The target was Protein cef.

Target sequence: MKRKIVQNCTNDEFEDVLFDPNLVVVQKEHTSKFTHLTSVYVYEKVGDKQPIYGVFREITEDGTTYWKEIY

Starting antibody Fv, with heavy (H:) and light (L:) chains each numbered sequentially: VH: QVQLQQSGPRLVRPSQTLSLTCAISGDSISSFGSEWSWIRQSPSRGLEWLGRTDSRRPWLDDYAVSVKSRITVNPDTSRNQFTLQLNSVTPEDTALYYCARMVISYGSLKWYIDYWGQGTLVTVSS VL: QSALTQPASVSGSPGQSITISCTGTSSDIGGFNFVSWYQQHPDKAPKVLLYEFNKRLSGVSSRFSGSKSGNTASLTISGLQAEDQADYHCSSLTIDGDVVFGGGTKLTVL

All structures and outcomes here were computed rather than measured, each effect reflecting how a predicted interface was rated.

The first design swapped G to R at position H:33 and D to Y at position L:96, and it underperformed the starting antibody in silico. H:R33 formed a salt bridge with target E58, where glycine had made no steady contact. L:Y96 rested against target K2, whereas the aspartate had only grazed K2 and R3. However, backbone hydrogen bonds from H:D61 to target M1 and H:S108 to target E58 disappeared, perhaps outweighing these gains. The starting antibody remained the working design.

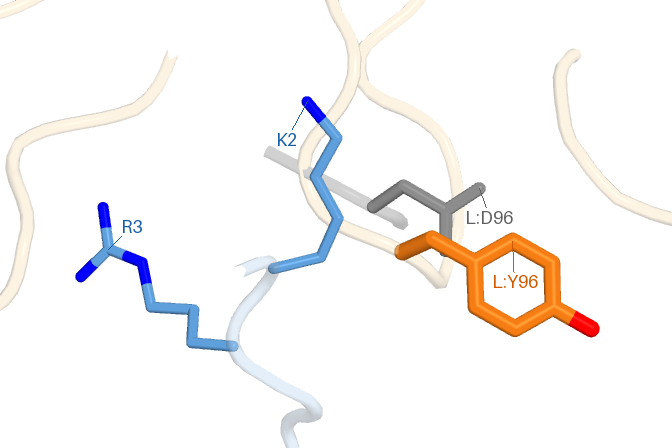
D to Y at L:96, with the old side chain gray, the new one orange, and target K2 and R3 blue. Each close-up shows one of several predicted models, with close polar atoms joined by dashes; only those that persist from model to model count as bonds in the text.

Swapping F to Y at position H:32 and R to W at position H:57 made the antibody underperform badly. H:F32 had lain against target H30 and L37, while H:R57 had touched target Y41 and paired with E69, a salt bridge tryptophan cannot make. The variant could not be placed reliably, so its own contacts were unknown.

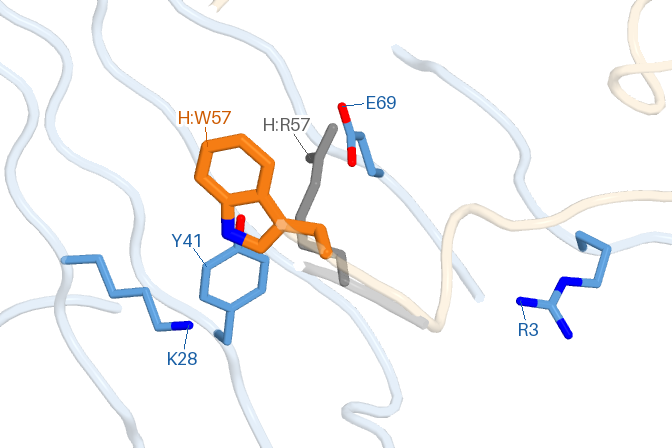
R to W at H:57, with target R3, K28, Y41 and E69.

With I to V at position H:104 and D to Y at position L:96, the next design underperformed. Valine gave up a glancing contact with target R3, and the tyrosine settled against that arginine. The binder shifted, parting H:L60 from target R3 and breaking the backbone bond between H:D61 and target M1.

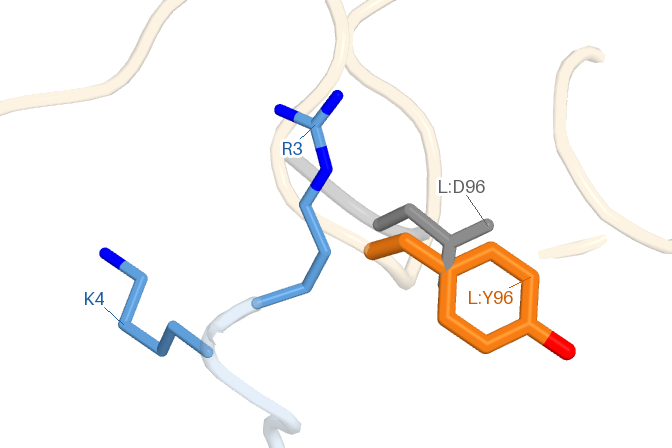
D to Y at L:96, with target R3 and K4.

A design combining L to A at position H:60, G to R at position H:107 and D to F at position L:96 underperformed by a wide margin. Previously, H:L60 had nestled against target R3 and Y71, the H:G107 backbone had bonded to target T65, and L:D96 had skimmed target K2 and R3. No dependable arrangement emerged. Lost leucine packing or crowding at the glycine site could have contributed.

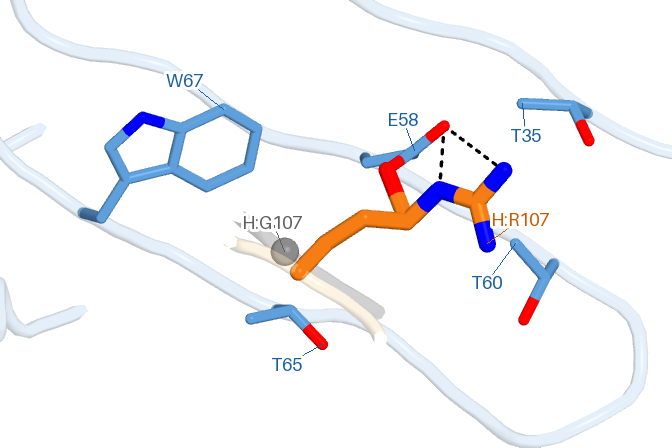
G to R at H:107, with target E58, T65 and W67 among its neighbors.

Pairing G to R at position H:33 with F to Y at position L:32 gave a design that underperformed in silico. The arginine again reached target E58. The L:32 ring, formerly against target I5 and Q7, kept I5 and added a hydrogen bond to its backbone. Target Q7, however, lost both that ring and its bond to the H:Y106 backbone, a possible cost of the exchange.

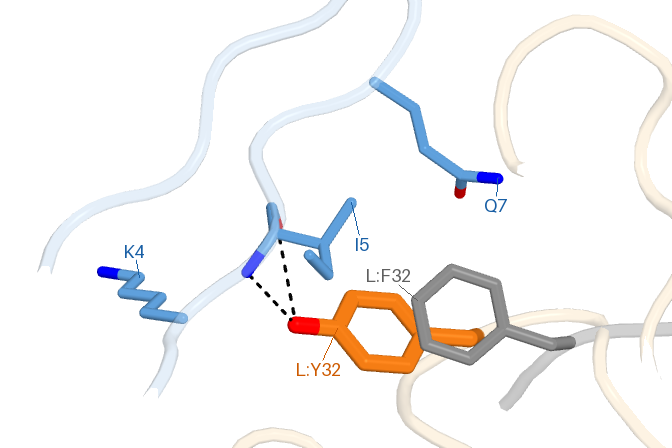
F to Y at L:32, with target K4, I5 and Q7.

The swaps F to W at position H:32, S to R at position H:105 and D to N at position L:96 together underperformed severely. Local contacts explained little: tryptophan still met target H30 and L37, arginine turned a hydrogen bond with target E58 into a salt bridge, and asparagine still brushed target R3. The binder moved, though, carrying H:L60 from target R3 to K4, perhaps to accommodate the larger side chains.

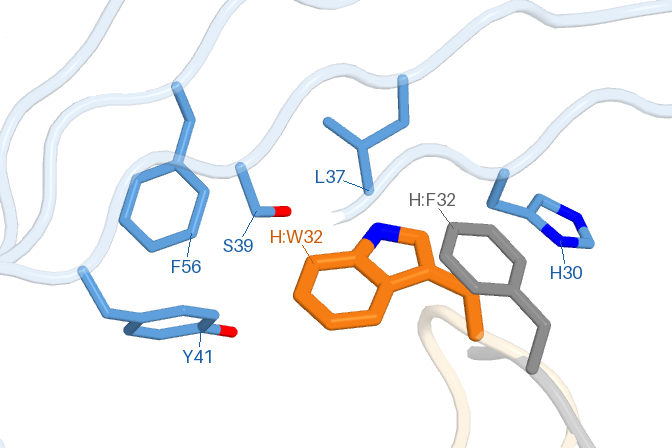
F to W at H:32, with target H30, L37, S39, Y41 and F56.

Another design carried L to H at position H:109 and D to Y at position L:96; it underperformed. Histidine lost leucine's faint touch on target Q7, while tyrosine lay against target R3 and I5. As the binder shifted, H:R57 gained a hydrogen bond to target Y41, but target R3 lost its salt bridge with H:E35 and its packing with H:L60.

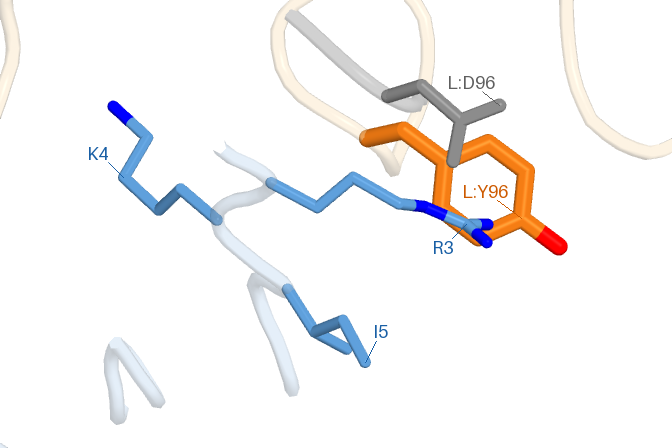
D to Y at L:96, with target R3, K4 and I5.

Swapping F to Y at position H:32, R to F at position H:57 and Y to I at position H:112 produced a design that greatly underperformed. The predicted complex was too uncertain to read. H:Y112 had made no steady target contact, whereas the other swaps altered the ring beside target H30 and L37 and removed the charge facing target E69. Their effects could not be separated.

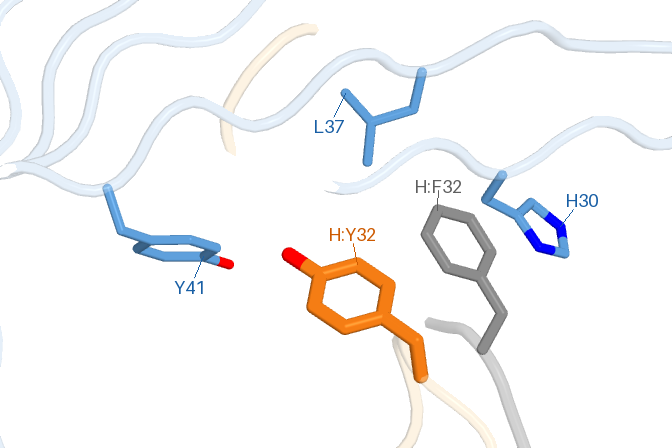
F to Y at H:32, laid onto the earlier design's pose, with target H30, L37 and Y41.

With S to P at position H:105, S to L at position H:108 and D to N at position L:98, the antibody underperformed in silico. Both serines had hydrogen-bonded to target E58, H:S108 through its backbone. Proline found no steady partner, and leucine leaned on target T65 instead. Neutral L:N98 gave up the salt bridge to target K2, as did H:D62 in the shifted complex. One nonpolar contact apparently did not repay several polar ones.

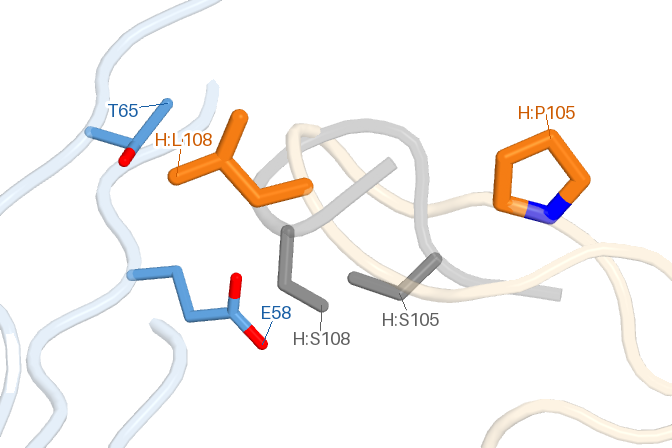
S to L at H:108 and S to P at H:105, with target E58 and T65.

The design bearing F to Y at position H:32 and D to F at position L:96 underperformed. H:Y32 kept target H30 but lost L37, suggesting that a hydroxyl suited this partly nonpolar patch poorly. L:F96, like the aspartate, only grazed target R3, which traded its salt bridge with H:E35 for one with L:D98 as the binder moved.

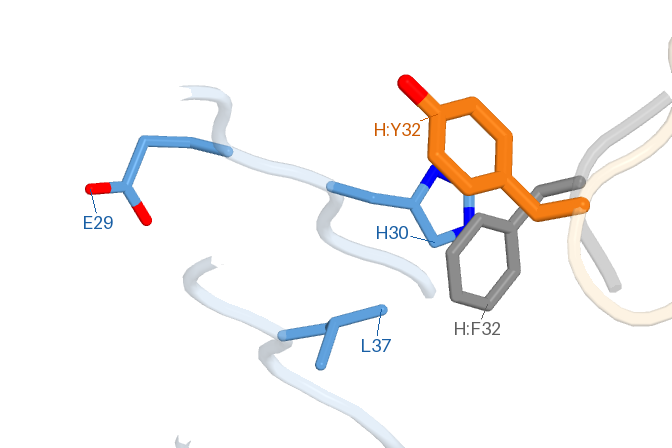
F to Y at H:32, with target E29, H30 and L37.

Combining F to N at position H:32, D to Y at position H:61 and D to Q at position L:98 left the antibody underperforming heavily. The swaps removed the ring against target H30 and L37, altered a residue backbone-bonded to target M1, and neutralized a partner of target K2. No trustworthy placement showed what replaced those contacts.

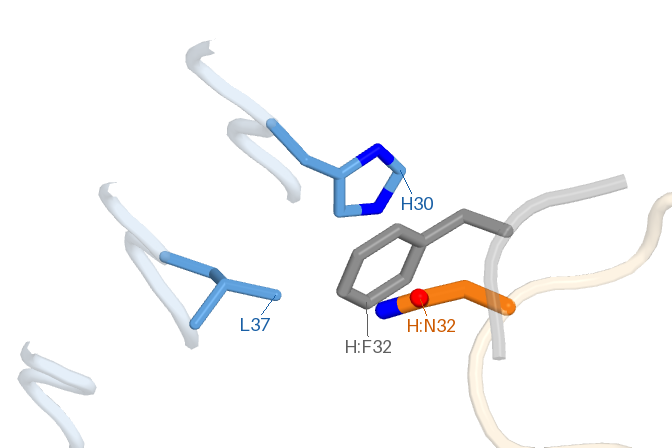
F to N at H:32, with target H30 and L37.

A design with S to N at position H:105, G to E at position L:31 and D to Y at position L:96 outperformed the starting antibody in silico. Asparagine preserved the hydrogen bond to target E58. Glutamate formed a salt bridge with target K4 where glycine had had no steady partner, and tyrosine turned glancing contacts with target K2 and R3 into packing. An acid and a ring plausibly complemented the charged tips and long carbon stems of this basic stretch. Elsewhere, H:R57 bonded to target Y41 and H:Y106 gained target V6 and E69. Target R3 lost H:E35 and H:L60 but escaped the like charge of H:R57. All three swaps entered the working design.

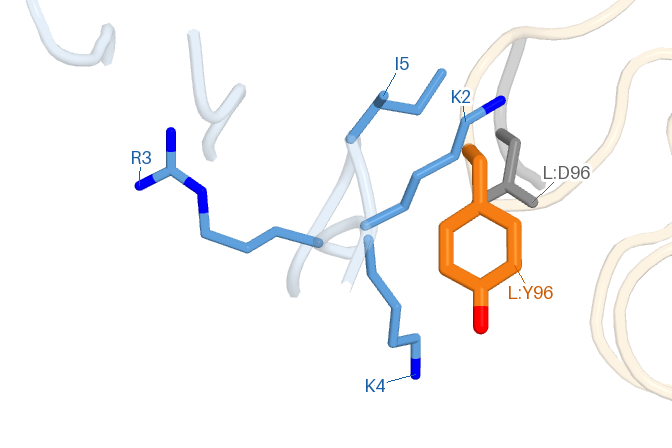
D to Y at L:96, with target K2, R3, K4 and I5.

Swapping E to R at position L:31 and Y back to D at position L:96 gave a variant that underperformed this new working design. Arginine could not pair with the similarly positive target K4, and aspartate retained only a slight touch on target K2. The binder slid back toward its earlier contacts around target R3. Because H:N105 remained, the result suggested that the light-chain pair mattered, without distinguishing between its members.

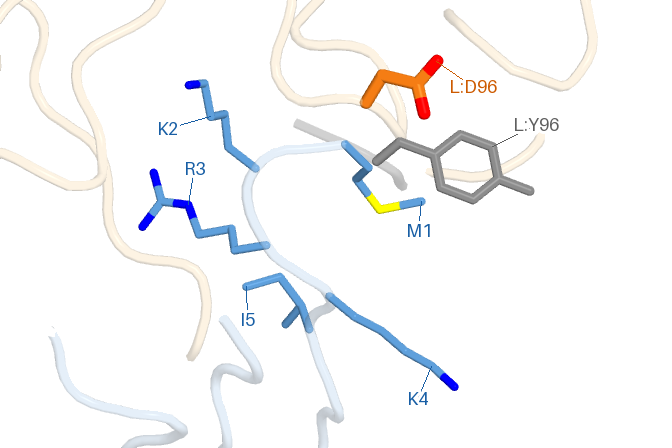
Y to D at L:96, with target M1 through I5.

The combination of G to I at position H:107 and Y to W at position L:96 underperformed sharply. Glycine had sat lightly against target T65 and W67, and tyrosine had covered target K2 and R3. With no credible complex to inspect, one could only infer that a side chain at H:107 might have crowded the target or distorted the loop.

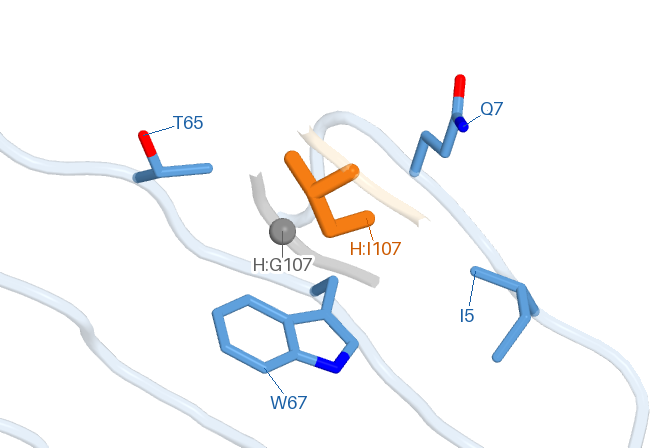
G to I at H:107, with target I5, Q7, T65 and W67.

Next came F to L at position H:32 and F to I at position L:32, which underperformed in silico. Leucine held target H30 but no longer reached L37, and isoleucine touched target Q7 instead of V6. Although L:Y96 gained target K4, the smaller aliphatic groups seemed poor substitutes for broad rings.

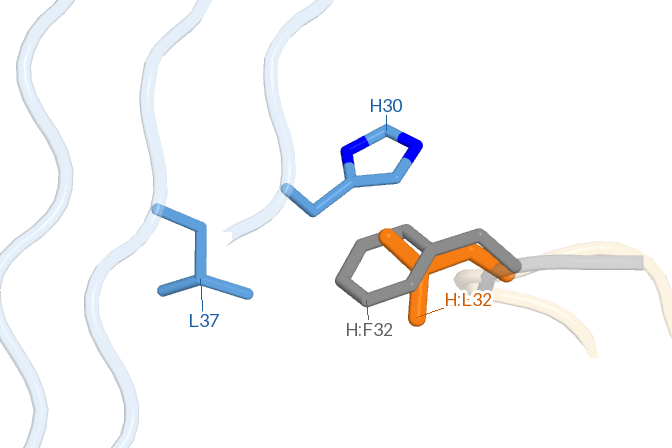
F to L at H:32, with target H30 and L37.

With G to R at position H:33 and I to V at position H:104, the antibody outperformed the working design. Arginine supplied the salt bridge to target E58 that glycine lacked, while neither residue at H:104 made steady target contact. H:R57 gained a hydrogen bond to target Y71, and H:Y106 left target W67. Both swaps were kept. Each had appeared in underperforming designs, so their value probably depended on the surrounding sequence.

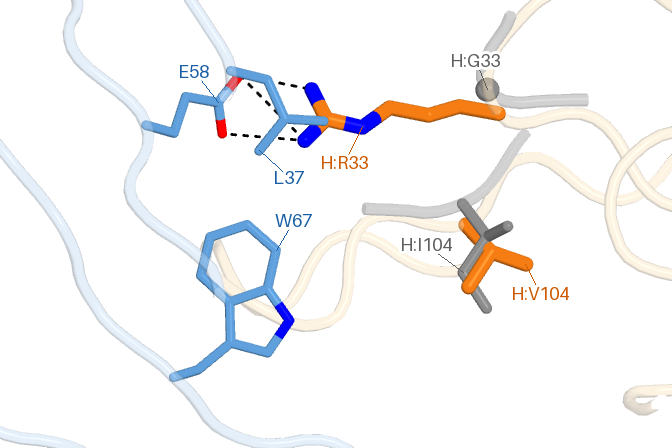
G to R at H:33 and I to V at H:104, with target L37, E58 and W67.

Swapping M to V at position H:102 and L to H at position H:109 yielded a design that outperformed its parent in silico. Neither position steadily touched the target before or after, and H:Y106 lost its packing on target I5, so the contacts did not explain the gain. Both swaps joined the working design.

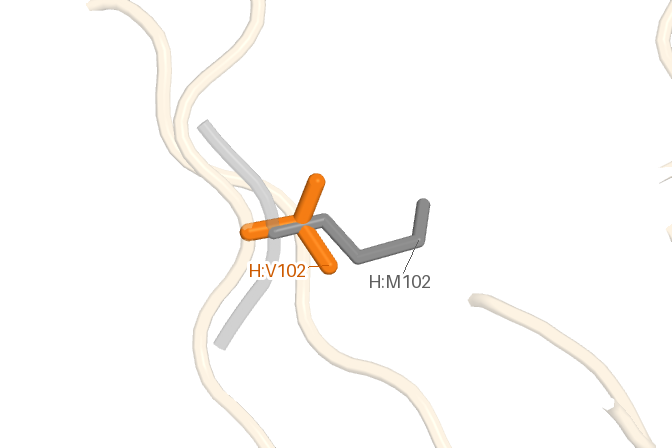
M to V at H:102, with no target residue near enough to draw.

A design with F to Y at position H:32, R to S at position H:57 and G to D at position H:107 underperformed by a large margin. The binder sat differently, with H:Y32 on target V6 and W67 instead of H30 and L37. Serine merely brushed target E69 and Y71, forfeiting arginine's salt bridge and hydrogen bonds, and H:D107 met target I5 rather than T65 and W67. These swaps were discarded.

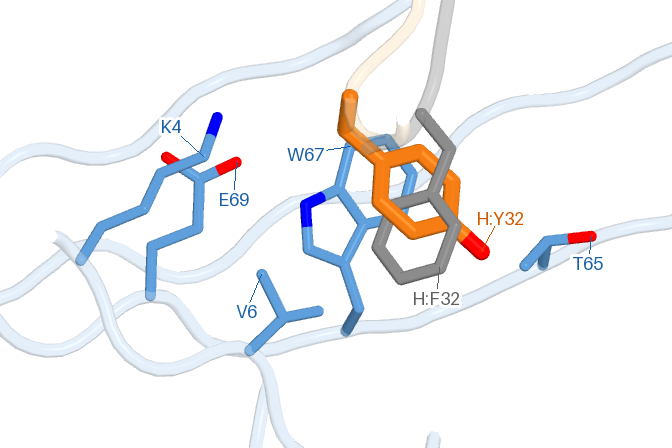
F to Y at H:32, with the old binder laid onto the new pose beside target K4, V6, T65, W67 and E69.

The best design thus carried H:R33, H:V102, H:V104, H:N105, H:H109, L:E31 and L:Y96. It far outperformed the starting antibody in silico, and its interface was predicted with confidence.

Final sequence: VH: QVQLQQSGPRLVRPSQTLSLTCAISGDSISSFRSEWSWIRQSPSRGLEWLGRTDSRRPWLDDYAVSVKSRITVNPDTSRNQFTLQLNSVTPEDTALYYCARVVVNYGSHKWYIDYWGQGTLVTVSS VL: QSALTQPASVSGSPGQSITISCTGTSSDIGEFNFVSWYQQHPDKAPKVLLYEFNKRLSGVSSRFSGSKSGNTASLTISGLQAEDQADYHCSSLTIYGDVVFGGGTKLTVL

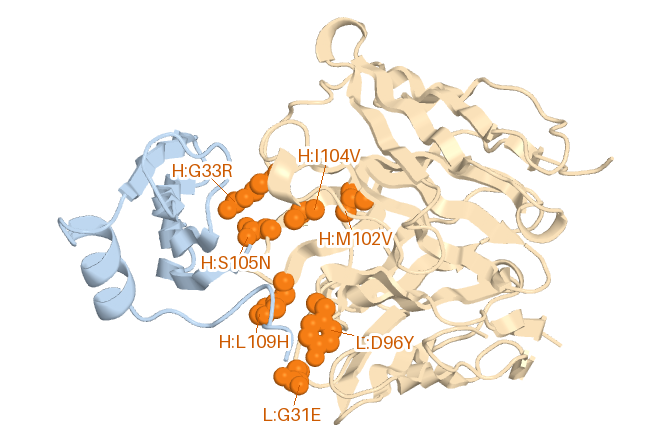
The final complex, with the target pale blue, the binder pale orange, and side chains differing from the start as orange spheres.

Overall, the predictions favored a binder that matched the target's charges and laid rings against its exposed side chains. Along the target's basic N-terminal stretch, this meant an acid at L:31 for K4, tyrosine at L:96 for K2, and phenylalanine at L:32 for I5 and V6. L:L93 also packed against target I5, and L:I95 bonded to its backbone. On the target's strands, the favored partners were arginine at H:33 and a compact hydrogen-bonding residue at H:105 for E58, phenylalanine at H:32 for H30 and L37, and arginine at H:57 for E69, Y41 and nearby Y71. H:W59 covered target Y41, Q50, P51 and Y71, H:L60 also met Y71, and H:Y106 spanned target V6 and E69.

The predictions disfavored every design that replaced H:F32, H:R57, H:G107 or L:F32, as well as the one with a positive charge at L:31, although each such swap came with others. They favored L:Y96 and H:R33 only in certain combinations, so a new contact was best judged alongside whatever it displaced elsewhere in the interface.